Nanobody mutations against an Enterobacterales helix-turn-helix protein

The target is a helix-turn-helix protein from Enterobacterales, possibly one domain of it: MSTTYSEKLRLIRIAEGLTQTQLRDLTGLGLSTIRNYETHLKEPGLKVVDKFLSIDLFQKYTLWLMTNRVAPEAGQIAPKGAEDLDDEGDNADAANQ

Starting nanobody, numbered sequentially along the chain: QVQLVESGGGSVQAGGSLRLSCAASGQLFDVLAFGWFRQAPGKEREGVAALDLLKNRTYYADSVKGRFTVSLDNAKNTVYLQMNSLKPEDTALYYCAAQTVYSKRFLQPEAYDYWGQGTQVTVSA

This is the structural model for those sequences.
Amino acid sequence: MSTTYSEKLRLIRIAEGLTQTQLRDLTGLGLSTIRNYETHLKEPGLKVVDKFLSIDLFQKYTLWLMTNRVAPEAGQIAPKGAEDLDDEGDNADAANQ
Amino acid sequence: QVQLVESGGGSVQAGGSLRLSCAASGQLFDVLAFGWFRQAPGKEREGVAALDLLKNRTYYADSVKGRFTVSLDNAKNTVYLQMNSLKPEDTALYYCAAQTVYSKRFLQPEAYDYWGQGTQVTVSA
């Protein structure tokens, strides 16, 4: 349980192939707001998450974003790369474990 | 699409230092990690150091810990590998790589989808 909302929101943006500027245009979030949470300067508040999830493109990630669970039968999925997000990164010989 | 160009390789005596540079351009907002890899003749390409941009963490091969430092200059979009206390065993072709699909295997070549052409480092006894 070490994954932050800022990490999850960034992963969703990248998985959808969006620039920070495109995300600004879609959500109405300020560019500085997006940059601040993506660089860990400021964690996103509930207002930020709410604006994000108001966008139809991102609704499919709602369950995962809020609970870390998915329900593909209900159209609720995780973005690619999500399974590695909670793990500590590997050192030089991780493939040898 | 991401373009990576390494530079700064060369010949140095054991105990010396070198700083490698990797100039990155293109769709850099898609990049989730940078890695440095090396390949000596007759050996497999191996991970040396990596910078996880999503979690803001660094990873190092055990053989280089305490000697090598990876860093990023955002203003120049350039990744650096500072290599100190170099040994003949560090002799290799060094590659910069970028990861655009997140994977925790930061030192594994298969986790990276963009690669530079490499720069040669030769460390003489």

Every structure and every verdict on binding here comes from a computed prediction, not a measurement.

The first candidate is K55N+L107F+Q108M. In the starting design, the initial reference, CDR2 Lys55 forms a salt bridge with target Glu7 and a hydrogen bond to the target's Leu85 backbone. CDR3 Leu107 and Gln108 rest on target Asn91 and Ala95. Computed binding goes down. No reliable pose emerges, so the loss cannot be traced to a particular contact.

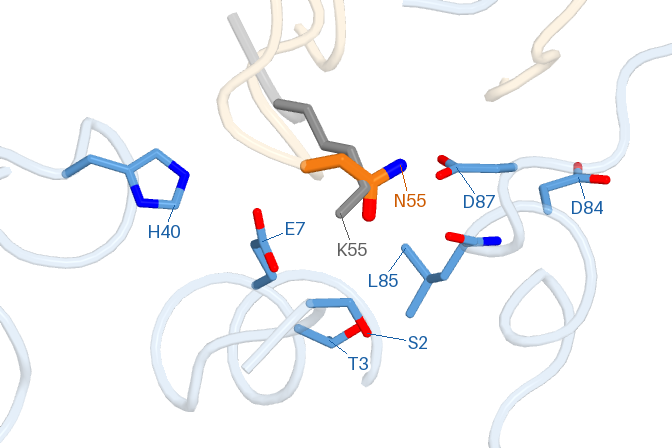
K55N near target Glu7, Asp84 and Leu85, with the old side chain gray, the new one orange and target residues blue. Dashes in these pictures mark polar contacts in a single prediction; the text follows the consensus of the predictions, so the two can differ.

Candidate 2, F29D+V31L, alters CDR1, where Phe29 lies against target Thr19 and Val31 grazes target Arg10. Predicted affinity increases, and this becomes the reference. Asp29 meets target Gln20 and makes a backbone hydrogen bond to target Arg13, while Leu31 makes one to target Arg10. Binder Asp30 also gains a salt bridge with that Arg13. The loop probably sits better against the two arginines, though either mutation could be responsible.

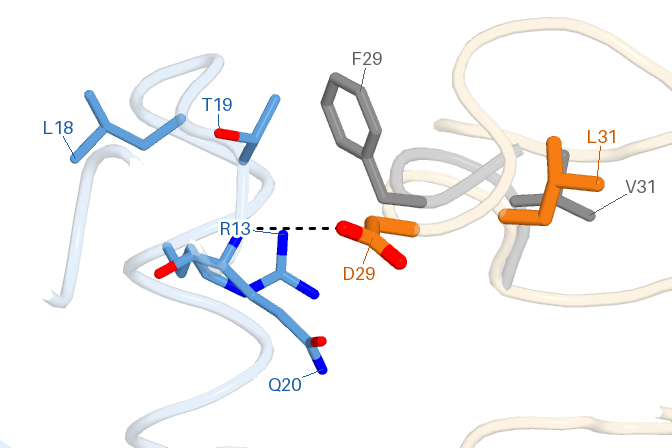
F29D+V31L beside target Arg13, Thr19 and Gln20.

Next is D30F+L51F+T100V. Binder Asp30 holds the salt bridge with target Arg13, CDR2 Leu51 has no lasting contact, and CDR3 Thr100 only brushes target Ile14. Computed binding goes up sharply, and all three mutations enter the reference. Phe30 spreads across target Ile14, Gly17, Leu18 and Thr19, and binder Asp29 now reaches Thr19 too. Phe51 and Val100 add no contacts. Covering this uncharged patch with a ring plausibly outweighs the salt bridge, although the three mutations are not separated here.

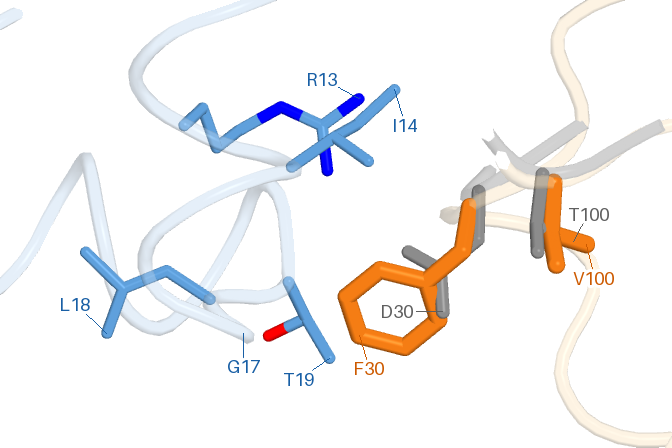
D30F and T100V with target Arg13, Ile14, Gly17, Leu18 and Thr19.

Y59H+R105K replaces a CDR2 tyrosine resting on target Ala92 and a CDR3 arginine resting on target Asn96. Predicted affinity is essentially unchanged, so the reference stays. The pose shifts, His59 still meets target Ala92, and Lys105 has no stable partner. The arginine's contact seems to be worth little.

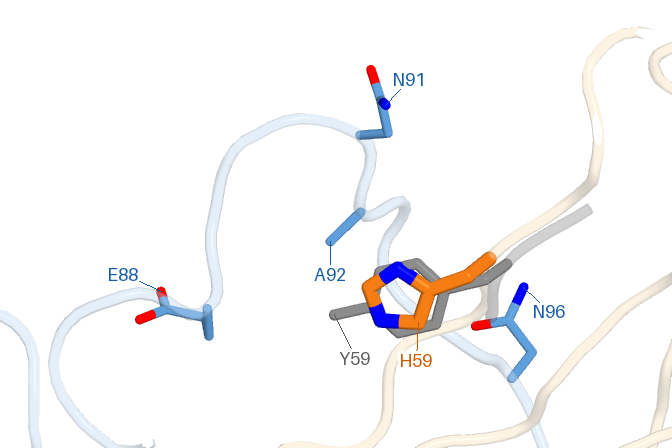
Y59H near target Asn91, Ala92 and Asn96.

In L31N+L53I+Y59W, both original leucines, in CDR1 and CDR2, make backbone hydrogen bonds to target Arg10, and Tyr59 touches target Ala92. The candidate is far inferior by the score. Both bonds disappear, Trp59 lies on target Asp93 and Ala94, and in the shifted pose binder Asp29 loses hydrogen bonds to target Arg13 and Gln20. Side chains influence where a backbone sits, so any of the three may have pulled the loops out of register.

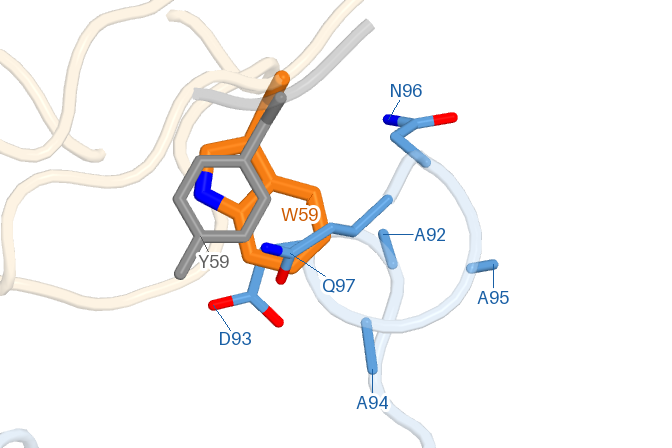
Y59W beside target Ala92, Asp93 and Ala94.

Candidate 6 is D29A+L31F. Binder Asp29 has a salt bridge and a backbone hydrogen bond with target Arg13, touches target Thr19 and bonds to the target's Gln20 backbone. Binder Leu31 bonds to target Arg10. Predicted affinity decreases. Both new residues keep their own backbone bonds, but alanine cannot supply the carboxylate's interactions, and binder Phe30 slips off target Ile14, Leu18 and Thr19. Asp29 may help seat the neighboring ring, or Phe31 may disturb it.

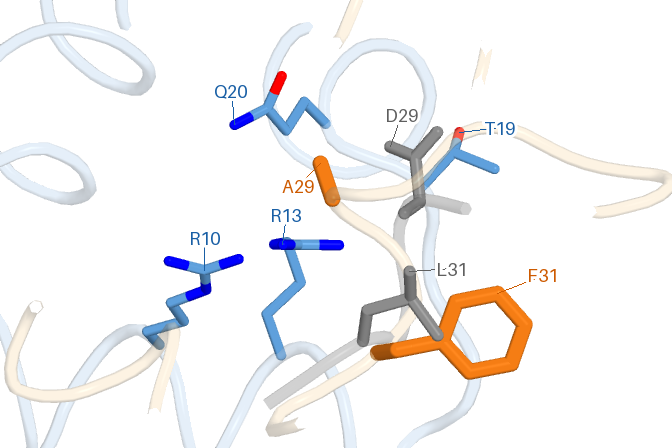
D29A+L31F with target Arg10, Arg13, Thr19 and Gln20.

F106V changes a single CDR3 residue that has no steady hold on the target. Computed binding goes up, and Val106 joins the reference. The backbones of binder Lys104, Val106 and Leu107 now hydrogen-bond to target Asn96, and binder Asn56 meets target His40. The smaller side chain probably lets CDR3 settle against the target's C-terminal end. The gain comes even though binder Leu32 leaves target Leu11 and binder Lys55 loses its salt bridge with target Glu7.

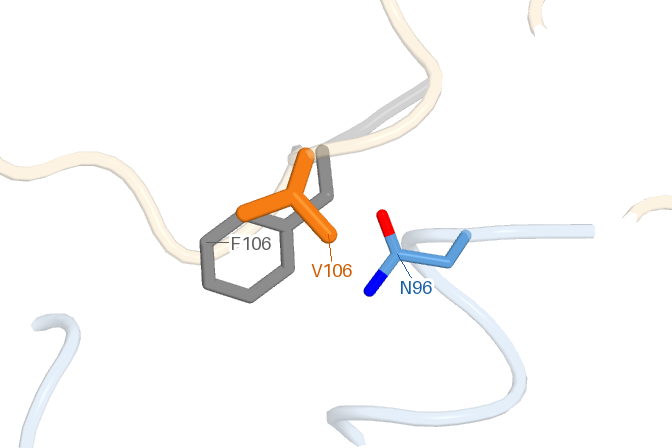
F106V next to target Asn96.

D29F+F30S+V100T replaces the aspartate paired with target Arg13, the ring covering target Ile14 and Gly17 to Thr19, and a valine that skims Ile14. The combination is expected to hurt. Phe29 takes over target Gly17, Leu18 and Thr19, but Ser30 and Thr100 hardly reach target Ile14. A ring at binder position 29 apparently does not make up for an aspartate and a ring side by side.

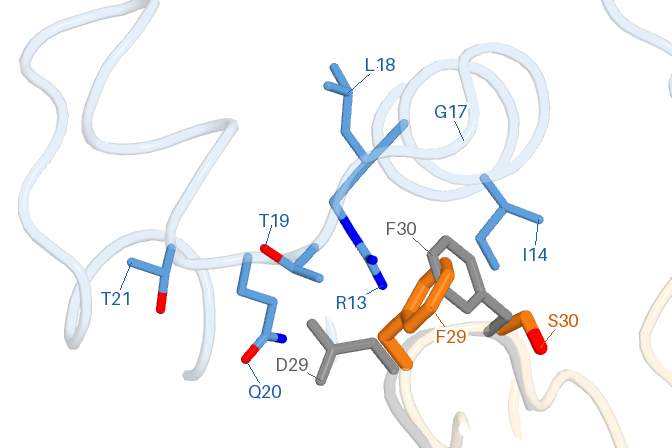
D29F and F30S among target Arg13, Ile14, Gly17, Leu18 and Thr19.

Candidate 9 is N56D+L107V. Binder Asn56 leans on target His40, while Leu107 lies against target Asn96 and bonds to it through its backbone. Computed binding goes down. Asp56 keeps the histidine contact, but Val107 disengages, and binder Lys104 and Val106 lose their bonds to target Asn96 too. The shorter, beta-branched valine may unsettle CDR3, though the new charge at 56 could also contribute.

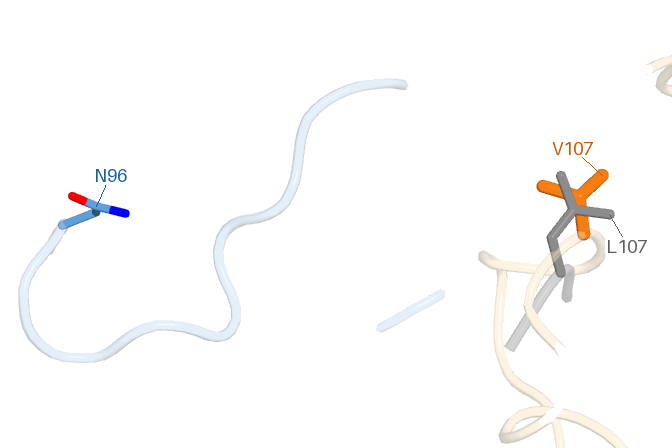
L107V next to target Asn96.

L54W+K55W+Y59I lies wholly in CDR2. Leu54 fits among target Glu7, Arg10 and Leu85, with a backbone bond to target His40. Lys55 touches target Leu85, and Tyr59 now touches target Asn96. Predicted affinity decreases steeply. The nanobody cannot be placed with confidence, perhaps because two indole rings are too bulky for this site.

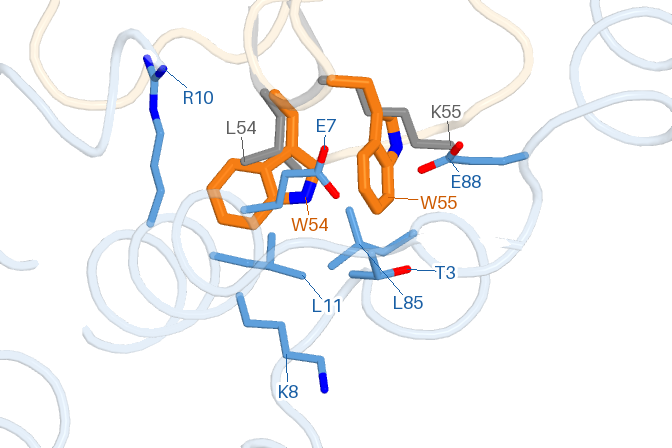
L54W and K55W, overlaid on the reference's pose, near target Glu7, Arg10 and Leu85.

D29Y+V106F replaces the aspartate bonded to target Arg13 and Gln20 and the valine bonded to target Asn96. By the score, it is much inferior to the reference. The pose moves, and Tyr29 occupies target Gly17, Leu18 and Thr19, all of which binder Phe30 gives up. Phe106 again has no stable contact. The adjacent CDR1 rings appear to compete for one patch, while the earlier gain at 106 is presumably undone.

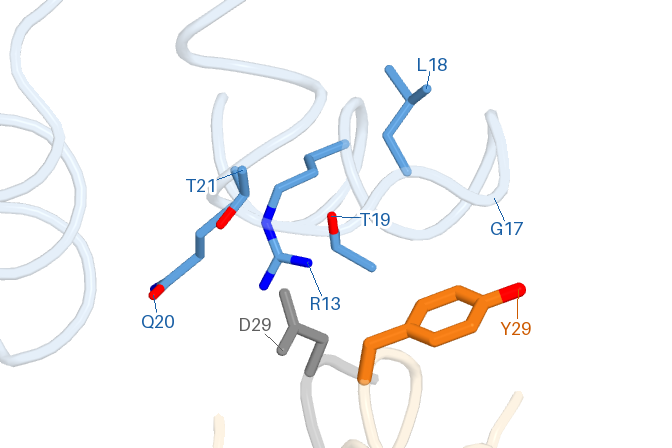
D29Y with target Arg13, Gly17, Leu18 and Thr19.

Candidate 12, D29Y+K55H, changes the same aspartate along with the lysine lying on target Leu85. Computed binding goes down a long way. There is no trustworthy pose to interpret, although removing a charged contact residue from each of two loops is a plausible cause.

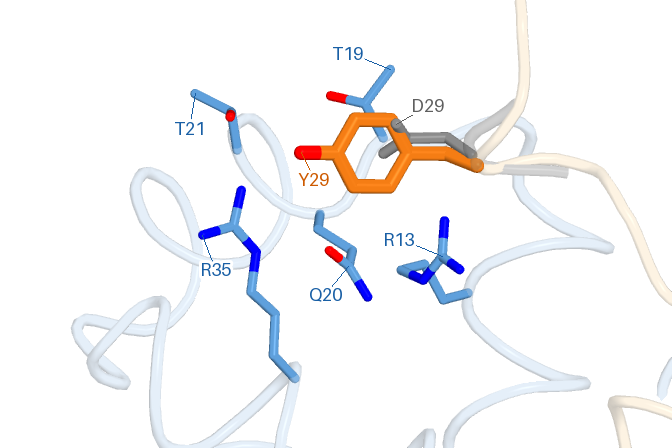
D29Y, overlaid on the reference's pose, near target Arg13, Thr19 and Gln20.

K55W comes alone, at a lysine whose only steady contact is target Leu85. It is expected to hurt badly. Again no dependable pose is found. Asparagine, histidine and tryptophan at binder position 55 all appear in candidates with this problem, and here one mutation suffices. A flexible, positive side chain may suit the acidic surroundings, including target Glu7 and Asp84, even without a persistent salt bridge.

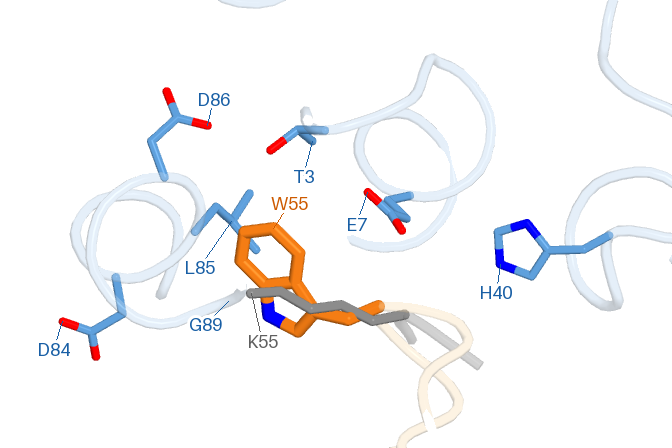
K55W among target Glu7, Asp84, Leu85 and Asp86.

F30K exchanges the CDR1 ring on target Ile14, Gly17, Leu18 and Thr19 for a lysine. A large decrease in predicted affinity follows. Lys30 retains only a glancing contact with target Ile14. This single mutation shows that Phe30 matters to the prediction. With aspartate and serine also failing to cover the patch, the likely requirement is a broad hydrophobic side chain.

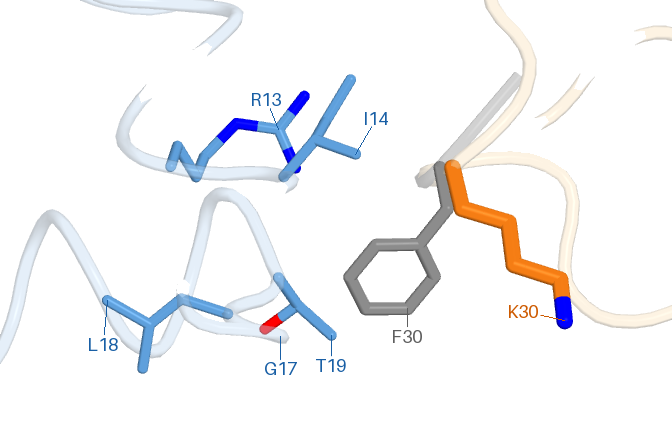
F30K facing target Ile14, Gly17, Leu18 and Thr19.

D29Y+N56G+R105K alters the binder's partners of target Arg13 and His40, plus an arginine loosely near target Ala95 and Asn96. Computed binding goes down sharply. Tyr29 keeps the backbone bond to target Arg13 but has no salt bridge, and it takes target Leu18 and Thr19 from binder Phe30. Gly56 and Lys105 make only faint contacts. Competition between the rings is again a likely contributor.

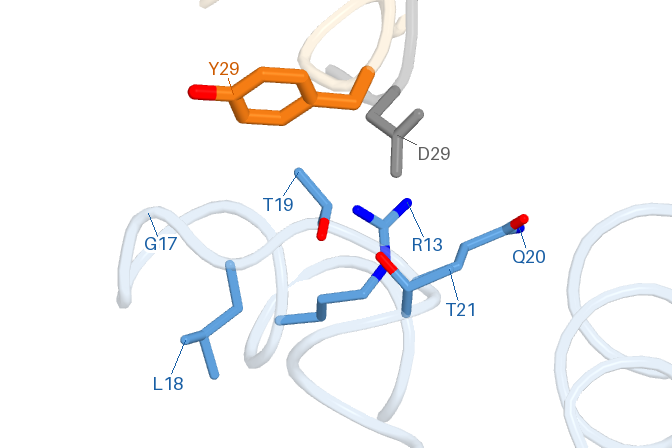
D29Y beside target Arg13, Leu18, Thr19 and Gln20.

Candidate 16, D29H+L54Y+R105L, spans all three CDRs. Asp29 pairs with target Arg13, Leu54 nestles against target Glu7, Arg10 and Leu85, and Arg105 skims target Ala95 and Asn96. The result is far inferior by the score. Without a credible pose the cause stays uncertain, but tyrosine at 54, like tryptophan, may be too large.

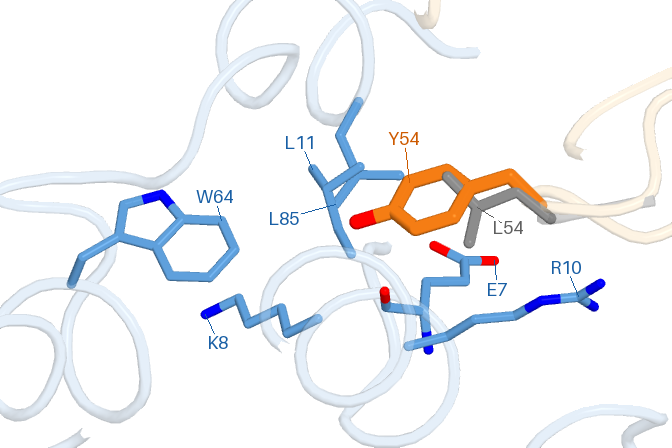
L54Y, overlaid on the reference's pose, near target Glu7, Arg10, Leu11 and Leu85.

R57K keeps the positive charge of a CDR2 residue that just brushes target Asp93. Computed binding holds about level, and the reference is retained. Lys57 brushes target Asp90 instead. The CDR3 backbone bonds to target Asn96 vanish at no evident cost, which suggests that they alone do not explain the benefit of F106V.

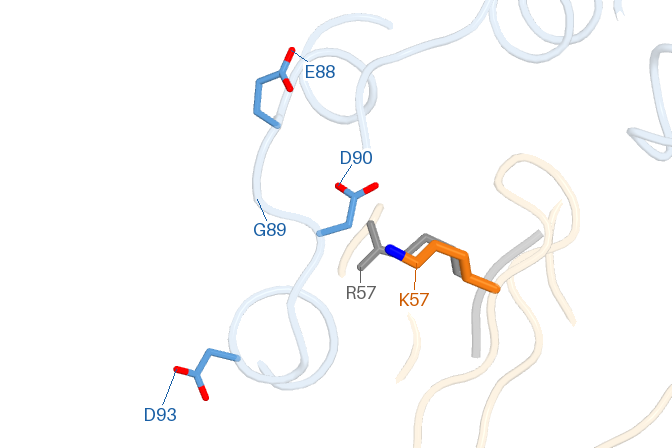
R57K near target Asp90 and Asp93.

In L28V+D29Y+R105K, CDR1 Leu28 has no regular contact, Asp29 engages target Arg13, Thr19 and Gln20, and Arg105 is at the edge of the interface. Predicted affinity decreases greatly. The pose shifts, Val28 remains unengaged, and Tyr29 holds only target Thr19, which binder Phe30 loses. Since R105K was tolerated in candidate 4 and every Tyr29 candidate fares poorly, D29Y is the main suspect.

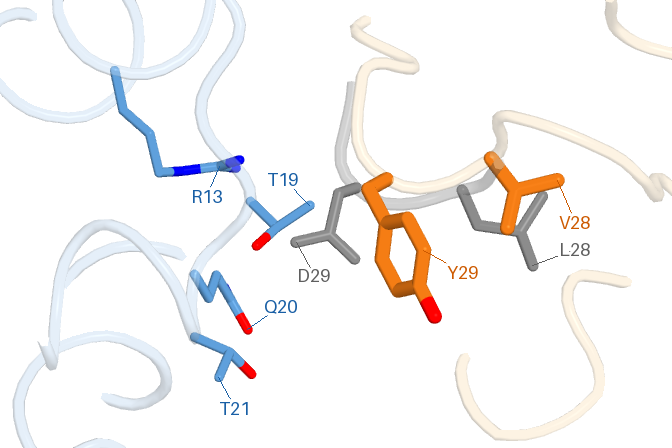
D29Y and L28V with target Arg13, Thr19 and Gln20.

N56P+Y59F+Y102F removes polar groups from binder Asn56 on target His40, Tyr59 on target Asn96, and CDR3 Tyr102 on target Asp84 and Leu85. These mutations are expected to hurt. Pro56 keeps its contact, Phe59 moves to target Ala92, and Phe102 trades target Leu85 for Gly81. Binder Leu54 leaves target Glu7, and binder Lys104 loses its backbone bonds to target Asp84 and Asn96. Small displacements in two loops may add up.

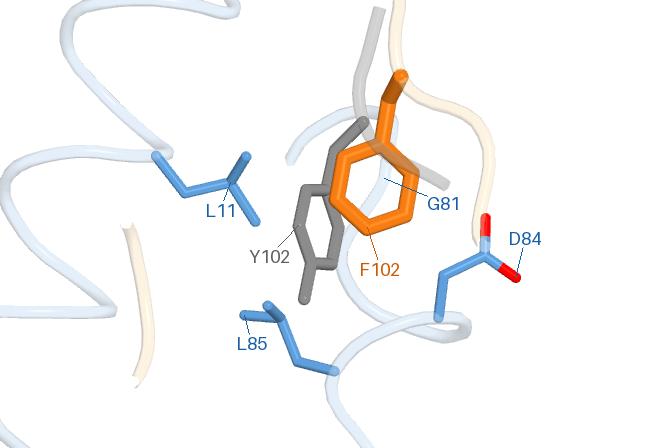
Y102F among target Leu11, Gly81, Asp84 and Leu85.

The best design overall is candidate 7, carrying F29D+D30F+V31L+L51F+T100V+F106V. It is far superior to the start by the score, and its interface is predicted with moderate confidence.

Final sequence: QVQLVESGGGSVQAGGSLRLSCAASGQLDFLLAFGWFRQAPGKEREGVAAFDLLKNRTYYADSVKGRFTVSLDNAKNTVYLQMNSLKPEDTALYYCAAQVVYSKRVLQPEAYDYWGQGTQVTVSA

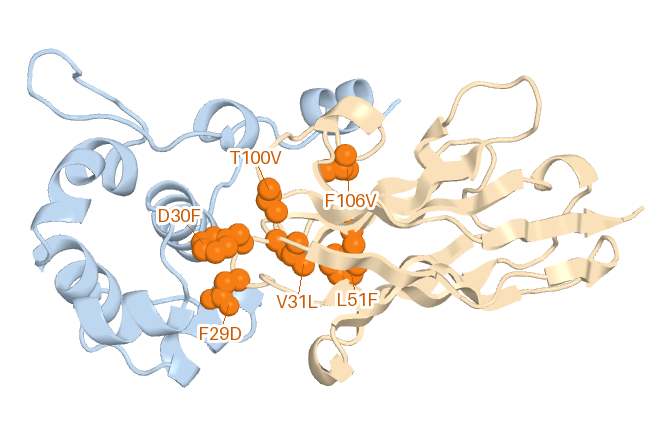
The whole final complex, with the target pale blue, the binder pale orange and side chains that differ from the start as orange spheres.

The predictions favor an acidic residue next to an aromatic one in CDR1. Binder Asp29 pairs with target Arg13 and the Gln20 backbone, leaving binder Phe30 to cover target Ile14, Gly17, Leu18 and Thr19. A single mutation supports Phe30, whereas the case for Asp29 rests on combinations. Leucines at binder positions 31 and 53 present their backbones to target Arg10, and binder Leu32 adds hydrophobic contact with target Ile14.

In CDR2 they favor a medium-sized aliphatic Leu54 and a flexible, positive Lys55, both against target Leu85. In CDR3 they favor Tyr102 against target Asp84 and Leu85, and valine over phenylalanine at 106, with Lys104 and Leu107 lying along target Asn96. Conservative mutations at binder positions 57 and 105, and histidine at 59, look roughly neutral.

The predictions argue against a second ring at binder position 29, a small polar or charged residue at 30, and bulky aromatics at 54 or 55. They also give little reason to chase the salt bridge with target Glu7, which returns in several inferior candidates without compensating for a disturbed CDR1.